Comparing antibody variants against CutA

The target is CutA, a divalent-cation tolerance protein from Nitrobacteraceae. The site combines the surfaces of two helices with neighboring loops and a patch of strands bearing aromatic side chains. The binder is an antibody Fv, made of heavy and light variable domains.

Target sequence: MDQGEACVVMVTAPNKEEAERLAVATLEARLAACVQIQAITSHYWWDGKITSDAEQLLLFKTLPTKFAALRDLITSLHSYDTPEIIQLPVTAGAEKYLGWIRRETGA

Starting antibody: VH: QVQLVQSGAEVKKPGASVKVSCKGSGYTSPTIVIHWVRQAPGQRLEWIGEIFVSVSMAKYNQKFKGRVTLTVDISASTAYMELSSLRSEDTAVYYCARNLEGDASVPDIWGQGTLVTVSS VL: DVVMTQSPLSLPVTPGEPASISCRSSQSFLLPKYKTYLNWYLQKPGQSPQLLIYGASKRASGVPDRFSGSGSGTDFTLKISRVEAEDVGVYYCMQSNYDPPTFGQGTKVEIK

Predicted complex (target, then binder):
Amino acid sequence: MDQGEACVVMVTAPNKEEAERLAVATLEARLAACVQIQAITSHYWWDGKITSDAEQLLLFKTLPTKFAALRDLITSLHSYDTPEIIQLPVTAGAEKYLGWIRRETGA
Amino acid sequence: QVQLVQSGAEVKKPGASVKVSCKGSGYTSPTIVIHWVRQAPGQRLEWIGEIFVSVSMAKYNQKFKGRVTLTVDISASTAYMELSSLRSEDTAVYYCARNLEGDASVPDIWGQGTLVTVSS
Amino acid sequence: DVVMTQSPLSLPVTPGEPASISCRSSQSFLLPKYKTYLNWYLQKPGQSPQLLIYGASKRASGVPDRFSGSGSGTDFTLKISRVEAEDVGVYYCMQSNYDPPTFGQGTKVEIK
Repeated sequence: MDQGEACVVMVTAPNKEEAERLAVATLEARLAACVQIQAITSHYWWDGKITSDAEQLLLFKTLPTKFAALRDLITSLHSYDTPEIIQLPVTAGAEKYLGWIRRETGA
Repeated sequence: QVQLVQSGAEVKKPGASVKVSCKGSGYTSPTIVIHWVRQAPGQRLEWIGEIFVSVSMAKYNQKFKGRVTLTVDISASTAYMELSSLRSEDTAVYYCARNLEGDASVPDIWGQGTLVTVSS
Repeated sequence: DVVMTQSPLSLPVTPGEPASISCRSSQSFLLPKYKTYLNWYLQKPGQSPQLLIYGASKRASGVPDRFSGSGSGTDFTLKISRVEAEDVGVYYCMQSNYDPPTFGQGTKVEIK
């Protein structure tokens, strides 16, 4: 493992209250260093039709080694049957910021 | 072998407060939620609120807004429900319930219940 | 609040016979992406509620396979394939798809 090994996990939630619960629970568990929340509009297929609704997008700054535990905690708290929980690798970042992620997820 | 043990029956006057305790285990786990539900005599069950115990985050039924406070003492593995400004219609058996493993929204293991009687 | 309506409210049964309890919701639980949060509980005389079914159709741990749940949308059913004497008590459905979670009025099952 090298210094550039961090990731962003993307999760969607149906509303701000649930998004905040997910953010606080995962931060308290040290499974993320930071959780950013942004209001979004989603378009997708449902019941044979293209549907849209307002959602909350969460971006978790964390480590790949934390993904399984993060996924499991989010799944246990999430109201969706098949929630979006996907990992994106960080290929480069500011050294101090990457170090902070490692410290706050304190292996 | 999860077990929830609640505090004993209470008799209160209108306007007073009551604090019911719910002792369990594993309250350091981030997946544990304690639900609070009451049942007045001859009435259906009524959800009061829930608390995510490891982070002390509570959510309340708006019917009780301003009168109910949910708290937890993690070191004692004990959750508390305090209901203030009691009225005669608050007479009920109060239950705590721990969520189903892997699903925070499903009450699974229930305490034995605590009778709270509000009489003038 | 979402109203959960159970039918029947009283259900006298003979041991060995099947039983069926209906729970109808004032709002549909067919929601894009959401789980169906419909639970069934049994409250035996003098006891706390016991979870039987969650997610409309999933049996809780330790619950005999004579209990089954089905339904979607607004209409849900709990079935007992062969009622036993120990199954007496009041059965409640509960929904958590809408805030606040709400319960049905209960169905009292008793031996006739």

Residues are numbered sequentially along each chain, not by an antibody convention. Every structure and every effect on binding described here comes from computation, not from experiment.

In the starting model, the heavy chain covers the target helices around Arg21 and Leu77. The light chain's first complementarity-determining region, CDR-L1, follows the target loop from His78 to Asp81 and reaches Tyr44, Trp46 and Glu55 on the strands. Each design adds a mutation to the incumbent, the best design so far, and is compared with it.

Light Tyr34→Arg, in CDR-L1, ranks about level with the starting antibody. Tyrosine rests against target Pro14, Ser79 and Tyr80, while arginine retains Pro14 and Tyr80 but lets go of Ser79. Its long hydrocarbon stem may stand in for much of the ring. The starting antibody remains the incumbent.

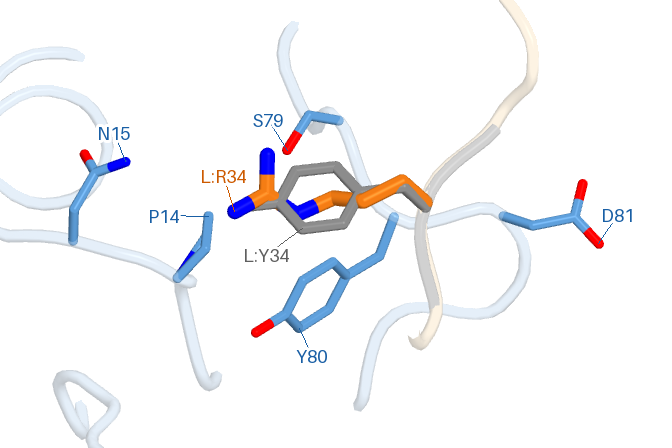
Light Tyr34→Arg, with the old side chain in gray, the new one in orange, and target Pro14, Asn15, Ser79, Tyr80 and Asp81 in blue. In every panel, a dashed line is a polar contact in that particular model; only those that persist from model to model count as bonds in the text.

Light Tyr37→Arg, further along CDR-L1, is predicted to strengthen binding. Both residues donate a hydrogen bond to the backbone of target His78 and lie against Ser79, so their own contacts do not explain the gain. Elsewhere, light Lys35 gains contact with target Ser79, heavy Phe52 trades target Arg21 for Ala25, and heavy Pro30 and Lys59 lose target Leu73 and Glu17, respectively. The antibody may be settling differently on the site. Light Arg37 is carried forward.

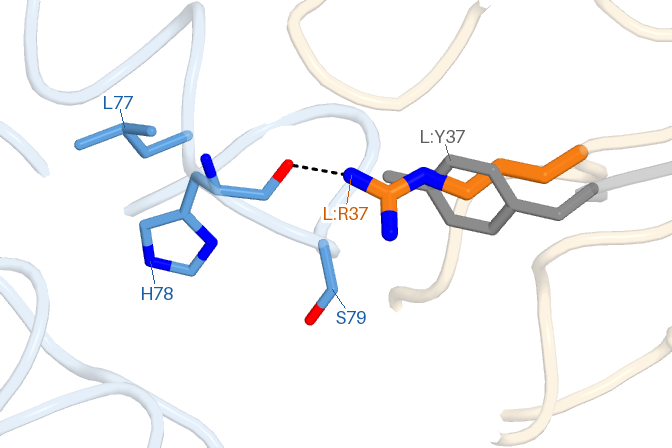
Light Tyr37→Arg beside target Leu77, His78 and Ser79.

Light Leu30→Ile, in CDR-L1, leaves predicted affinity essentially unchanged. Leucine leans on target Trp46, whereas isoleucine, which branches closer to the backbone, makes no lasting target contact. That hydrophobic contact seems to contribute little, and the incumbent stays.

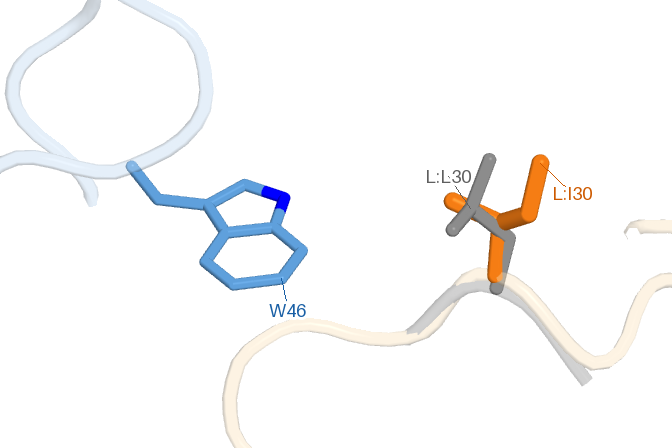
Light Leu30→Ile near target Trp46.

With light Lys33→Arg, also in CDR-L1, the design ranks about the same as the incumbent. Lysine lies along target Tyr44 and Tyr80, forms a salt bridge with Glu55 and shares a backbone hydrogen bond with Asp81. Arginine preserves all this, adding a salt bridge to target Asp53 and a hydrogen bond to Tyr80. The cost of stripping water from these polar groups may offset the new bonds. Lysine is retained.

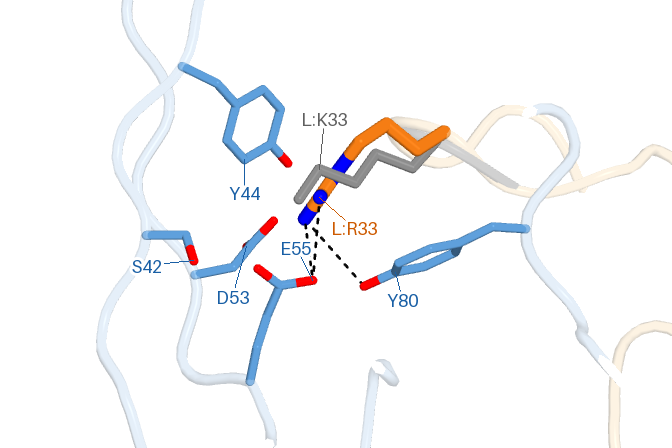
Light Lys33→Arg among target Ser42, Tyr44, Asp53, Glu55 and Tyr80.

Heavy Met57→Ile, in CDR-H2, is expected to have little effect on affinity. The flexible methionine reaches target Arg21 and Val24, but the shorter isoleucine meets only Val24. Reaching Arg21 from here appears dispensable, and the incumbent is unchanged.

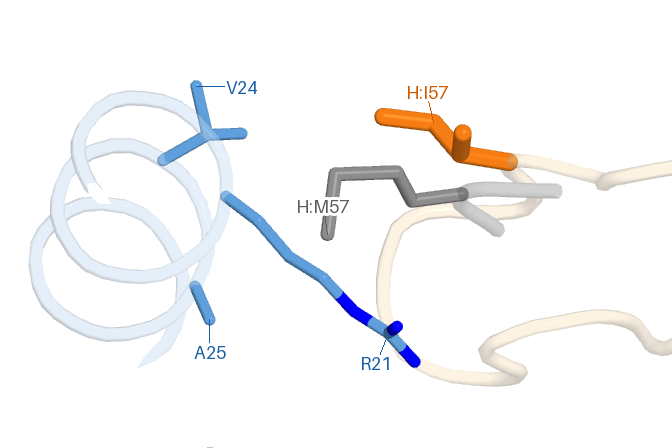
Heavy Met57→Ile facing target Arg21, Val24 and Ala25.

Light Arg37→Asn ranks on a par with the incumbent. Asparagine gives up the hydrogen bond to target His78 and the contact with Ser79, and finds no stable partner in their place. This suggests that the earlier gain owes more to removing the tyrosine ring than to arginine's charge or hydrogen bond. Arginine stays in place.

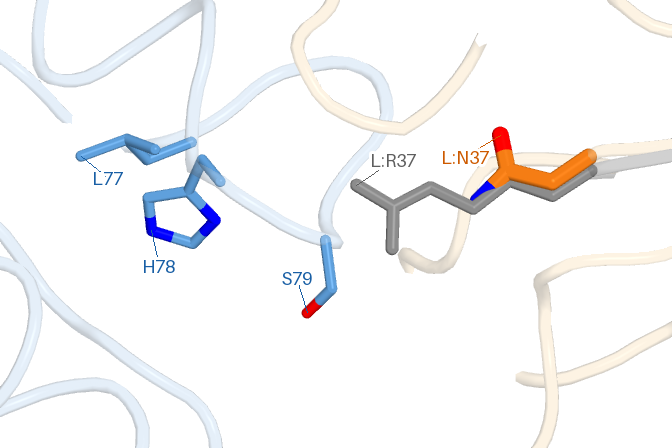
Light Arg37→Asn beside target Leu77, His78 and Ser79.

Heavy Val55→Arg, in CDR-H2, is predicted to bind about as tightly as the incumbent. Valine touches target Glu28, yet arginine, despite its complementary charge, makes no persistent target contact. Heavy Pro30 picks up target Ala29, and heavy Phe52 shifts from target Ala25 to Arg21. A nearby opposite charge does not guarantee a salt bridge, and the mutation is set aside.

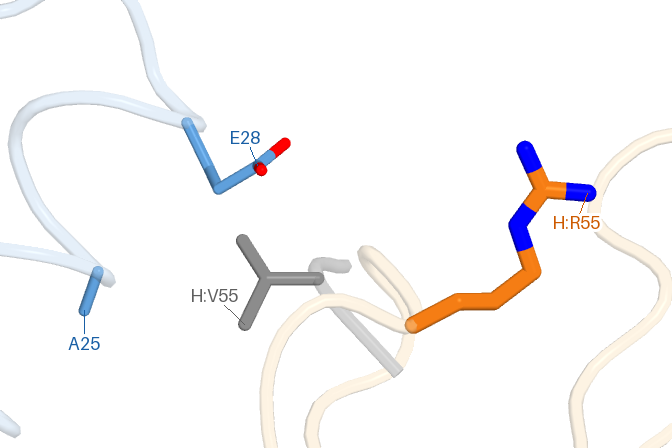
Heavy Val55→Arg near target Ala25 and Glu28.

Light Lys33→Trp is expected to reduce affinity. Tryptophan still meets target Tyr44 and Tyr80, keeps the backbone bond to Asp81 and adds a hydrogen bond to Tyr44, but it cannot form the salt bridge with Glu55. Among other shifts, heavy Glu50 loses a salt bridge with target Arg21, and light Lys35 loses its hydrogen bond to target His78. Since lysine and arginine rank alike here, the lost charge, the bulky ring or both are plausible causes. The incumbent keeps lysine.

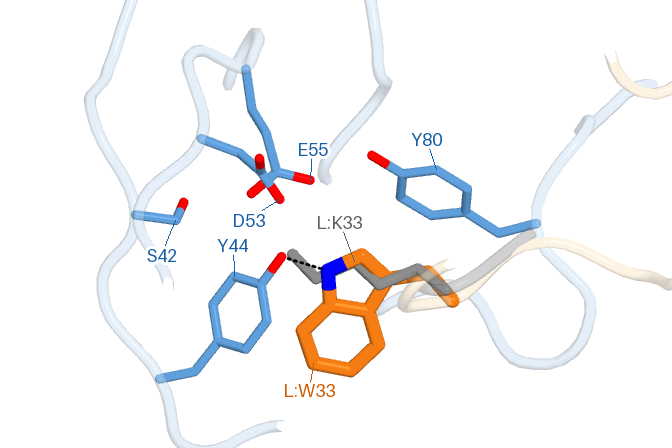
Light Lys33→Trp among target Ser42, Tyr44, Asp53, Glu55 and Tyr80.

Heavy Val55→Tyr makes no appreciable difference to the ranking. The ring maintains contact with target Glu28 and extends to Ala25, while heavy Phe52 loses its own contact with that alanine. One hydrophobic contact may simply replace another, and valine remains.

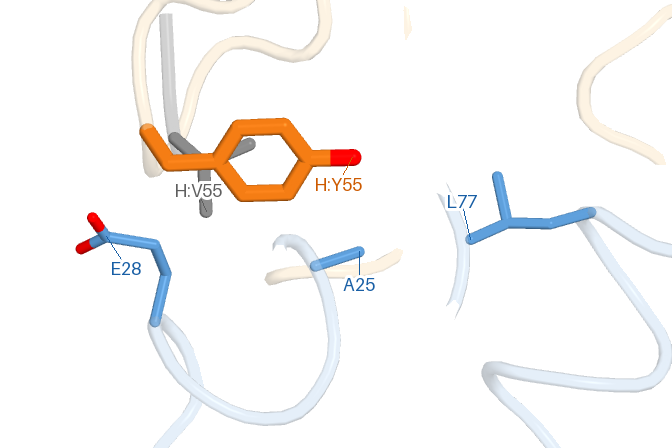
Heavy Val55→Tyr with target Ala25, Glu28 and Leu77.

The design carrying heavy Thr31→Gly, in CDR-H1, ranks better. Threonine sits against target Leu73, whereas glycine only grazes Leu73 and Ser76, so added contact is an unlikely explanation. Glycine has no side chain and permits unusual backbone angles, which may relieve crowding or strain beside the helix. Heavy Gly31 joins light Arg37 in the incumbent.

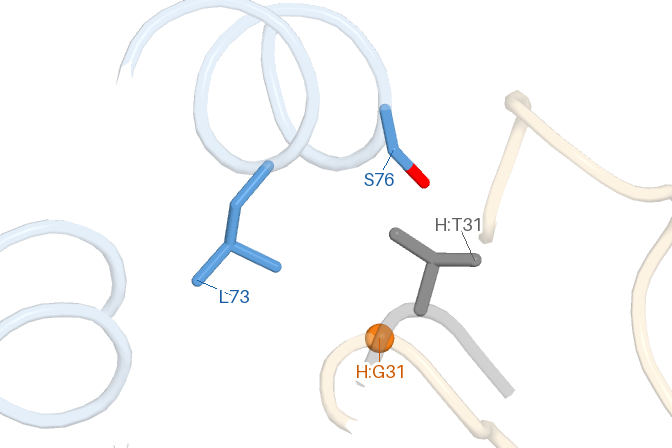
Heavy Thr31→Gly beside target Leu73 and Ser76.

Heavy Asn99→Asp, in CDR-H3, is predicted to weaken binding. Either residue makes only glancing contact with target Ser76, so the contacts leave the loss unexplained. The side chains are similar in shape, and the new negative charge or the missing amide donor may unsettle the antibody loop. Asparagine is kept.

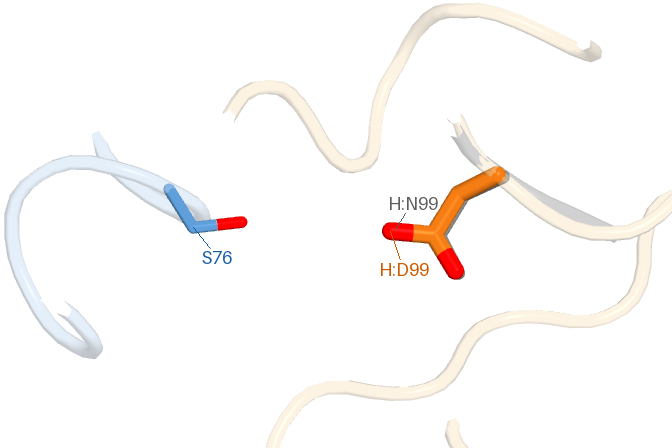
Heavy Asn99→Asp near target Ser76.

For light Leu30→Tyr, predicted binding holds steady. In this incumbent, leucine merely brushes target Trp46. Tyrosine settles against Trp46 and Asp47 and forms a hydrogen bond with the latter. Neither removing nor adding contacts here moves the ranking, which suggests a peripheral position, and leucine stays.

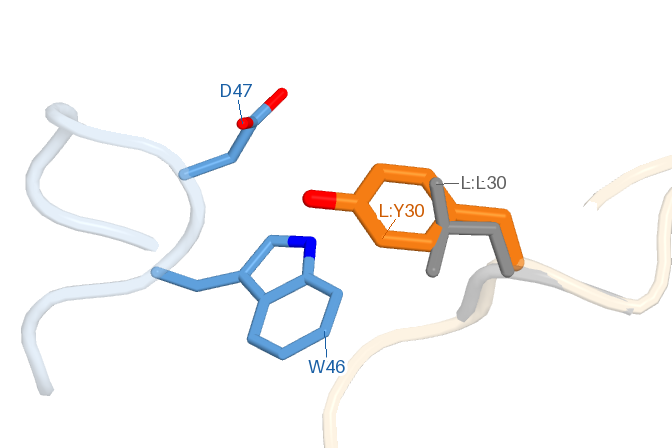
Light Leu30→Tyr with target Trp46 and Asp47.

Light Lys35→Met, in CDR-L1, gives a design predicted to bind more weakly. Lysine donates a hydrogen bond to the backbone of target His78 and stretches along Ser79, Tyr80 and Asp81. Methionine preserves only the main-chain hydrogen bond to Ser79 and the contact with Asp81. It is similar in length but lacks the charged amino group, which probably anchors the side chain on this loop. The mutation is dropped.

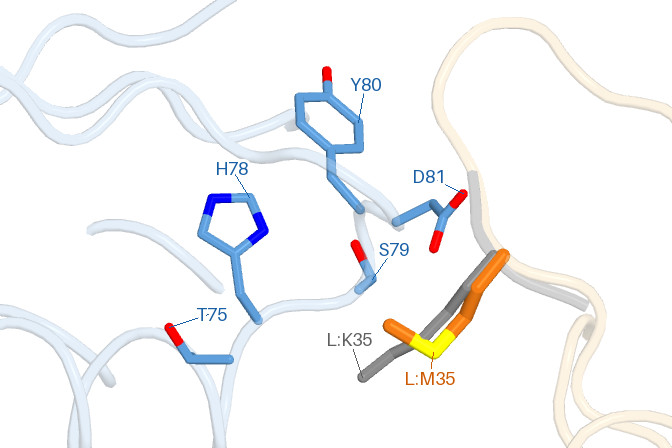
Light Lys35→Met alongside target Thr75, His78, Ser79, Tyr80 and Asp81.

Heavy Phe52→Leu, in CDR-H2, is expected to enhance affinity by a large margin. Phenylalanine contacts target Ala25 and Leu77. Leucine contacts Arg21 and Leu77, and heavy Ala104 now reaches target Leu77 too. A smaller, nonplanar hydrophobic side chain may fit better between the helices and let CDR-H3 close in. Heavy Leu52 becomes part of the incumbent.

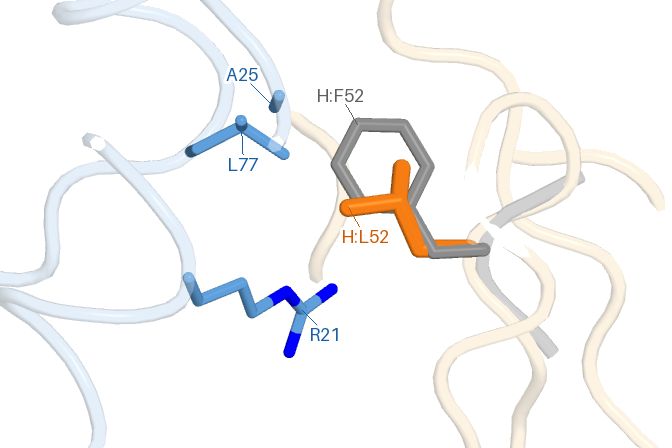
Heavy Phe52→Leu facing target Arg21, Ala25 and Leu77.

Light Tyr34→Phe ranks about even with the new incumbent. Both rings lie against target Pro14, Ser79 and Tyr80, so the hydroxyl appears unnecessary. Together with the arginine result, this suggests that a sizable side chain covering Pro14 and Tyr80 is enough. Tyrosine is retained.

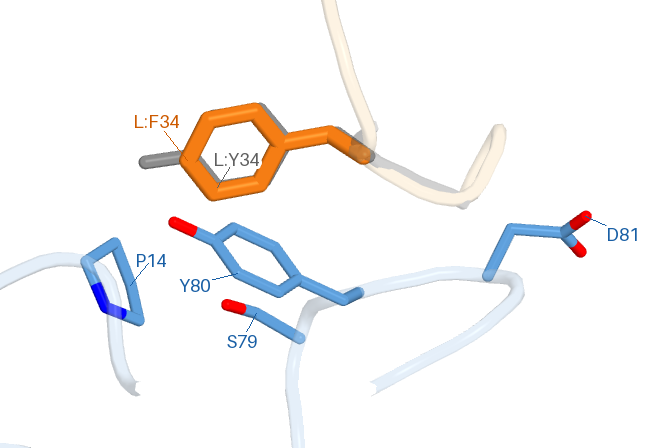
Light Tyr34→Phe beside target Pro14, Ser79, Tyr80 and Asp81.

Heavy Gly102→Arg, in CDR-H3, is predicted to be roughly neutral for binding. Like glycine, arginine only skims target Thr75 and Ser76. The added side chain may point mostly into solvent, and the incumbent stands.

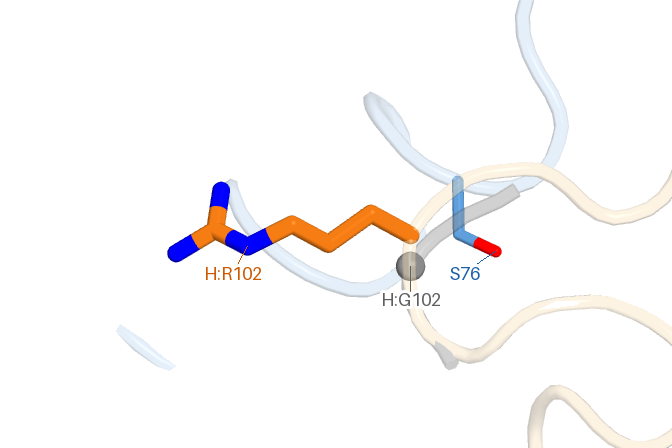
Heavy Gly102→Arg near target Ser76.

Light Pro32→Ala, in CDR-L1, leaves the ranking much as it is. Alanine meets target Tyr44 and Trp46 just as proline does. A small nonpolar surface seems sufficient against these aromatic rings, even without proline's rigidity. Proline stays.

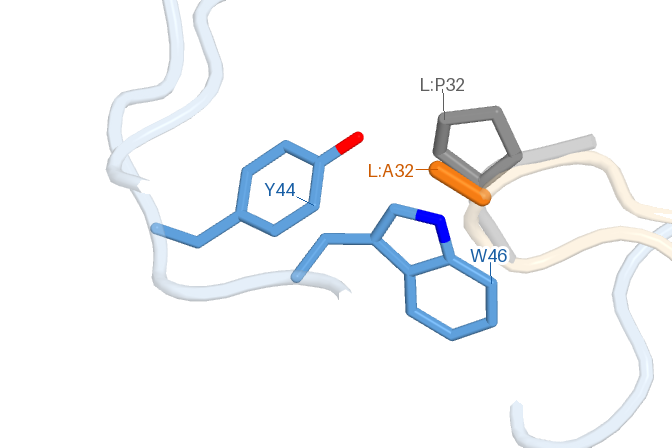
Light Pro32→Ala against target Tyr44 and Trp46.

The best design overall is light Tyr37→Arg + heavy Thr31→Gly + heavy Phe52→Leu. It ranks far better than the starting antibody, and its interface is modelled with confidence, though whether it really binds is unknown.

Final antibody: VH: QVQLVQSGAEVKKPGASVKVSCKGSGYTSPGIVIHWVRQAPGQRLEWIGEILVSVSMAKYNQKFKGRVTLTVDISASTAYMELSSLRSEDTAVYYCARNLEGDASVPDIWGQGTLVTVSS VL: DVVMTQSPLSLPVTPGEPASISCRSSQSFLLPKYKTRLNWYLQKPGQSPQLLIYGASKRASGVPDRFSGSGSGTDFTLKISRVEAEDVGVYYCMQSNYDPPTFGQGTKVEIK

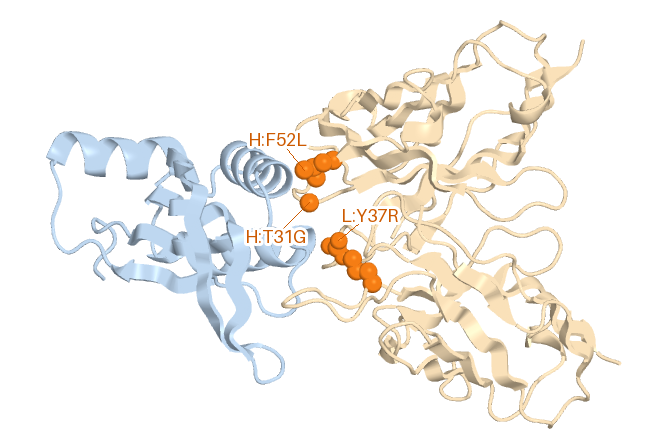
The whole final complex, with CutA in pale blue, the antibody in pale orange and the side chains that differ from the start as orange spheres.

On the light chain, the predictions favor a CDR-L1 that forms backbone hydrogen bonds with target Ser79 and Asp81 and carries long, positively charged side chains. Light position 33 takes lysine or arginine, lying along target Tyr44 and Tyr80 and pairing with Glu55, while light Lys35 reaches the backbone of target His78. Beside them, a small nonpolar residue suits light position 32 and a large residue suits position 34. At light position 37, arginine is preferred to tyrosine, but asparagine does about as well as arginine.

On the heavy chain, the predictions favor modest size against the helices. Leucine at heavy position 52, between target Arg21 and Leu77, gives the largest predicted gain, and glycine is preferred at heavy position 31. In the final model, heavy Glu50 pairs with target Arg21 and heavy Ala104 bonds to the backbone of target Ser76, although no mutation tests either. Heavy positions 55, 57 and 102 and light position 30 tolerate the replacements tried without benefit.

The changes to avoid, according to the predictions, are tryptophan at light position 33, methionine at light position 35 and aspartate at heavy position 99. They favor keeping positive charge along the target's loop and fitting its helices closely, over simply adding contacts.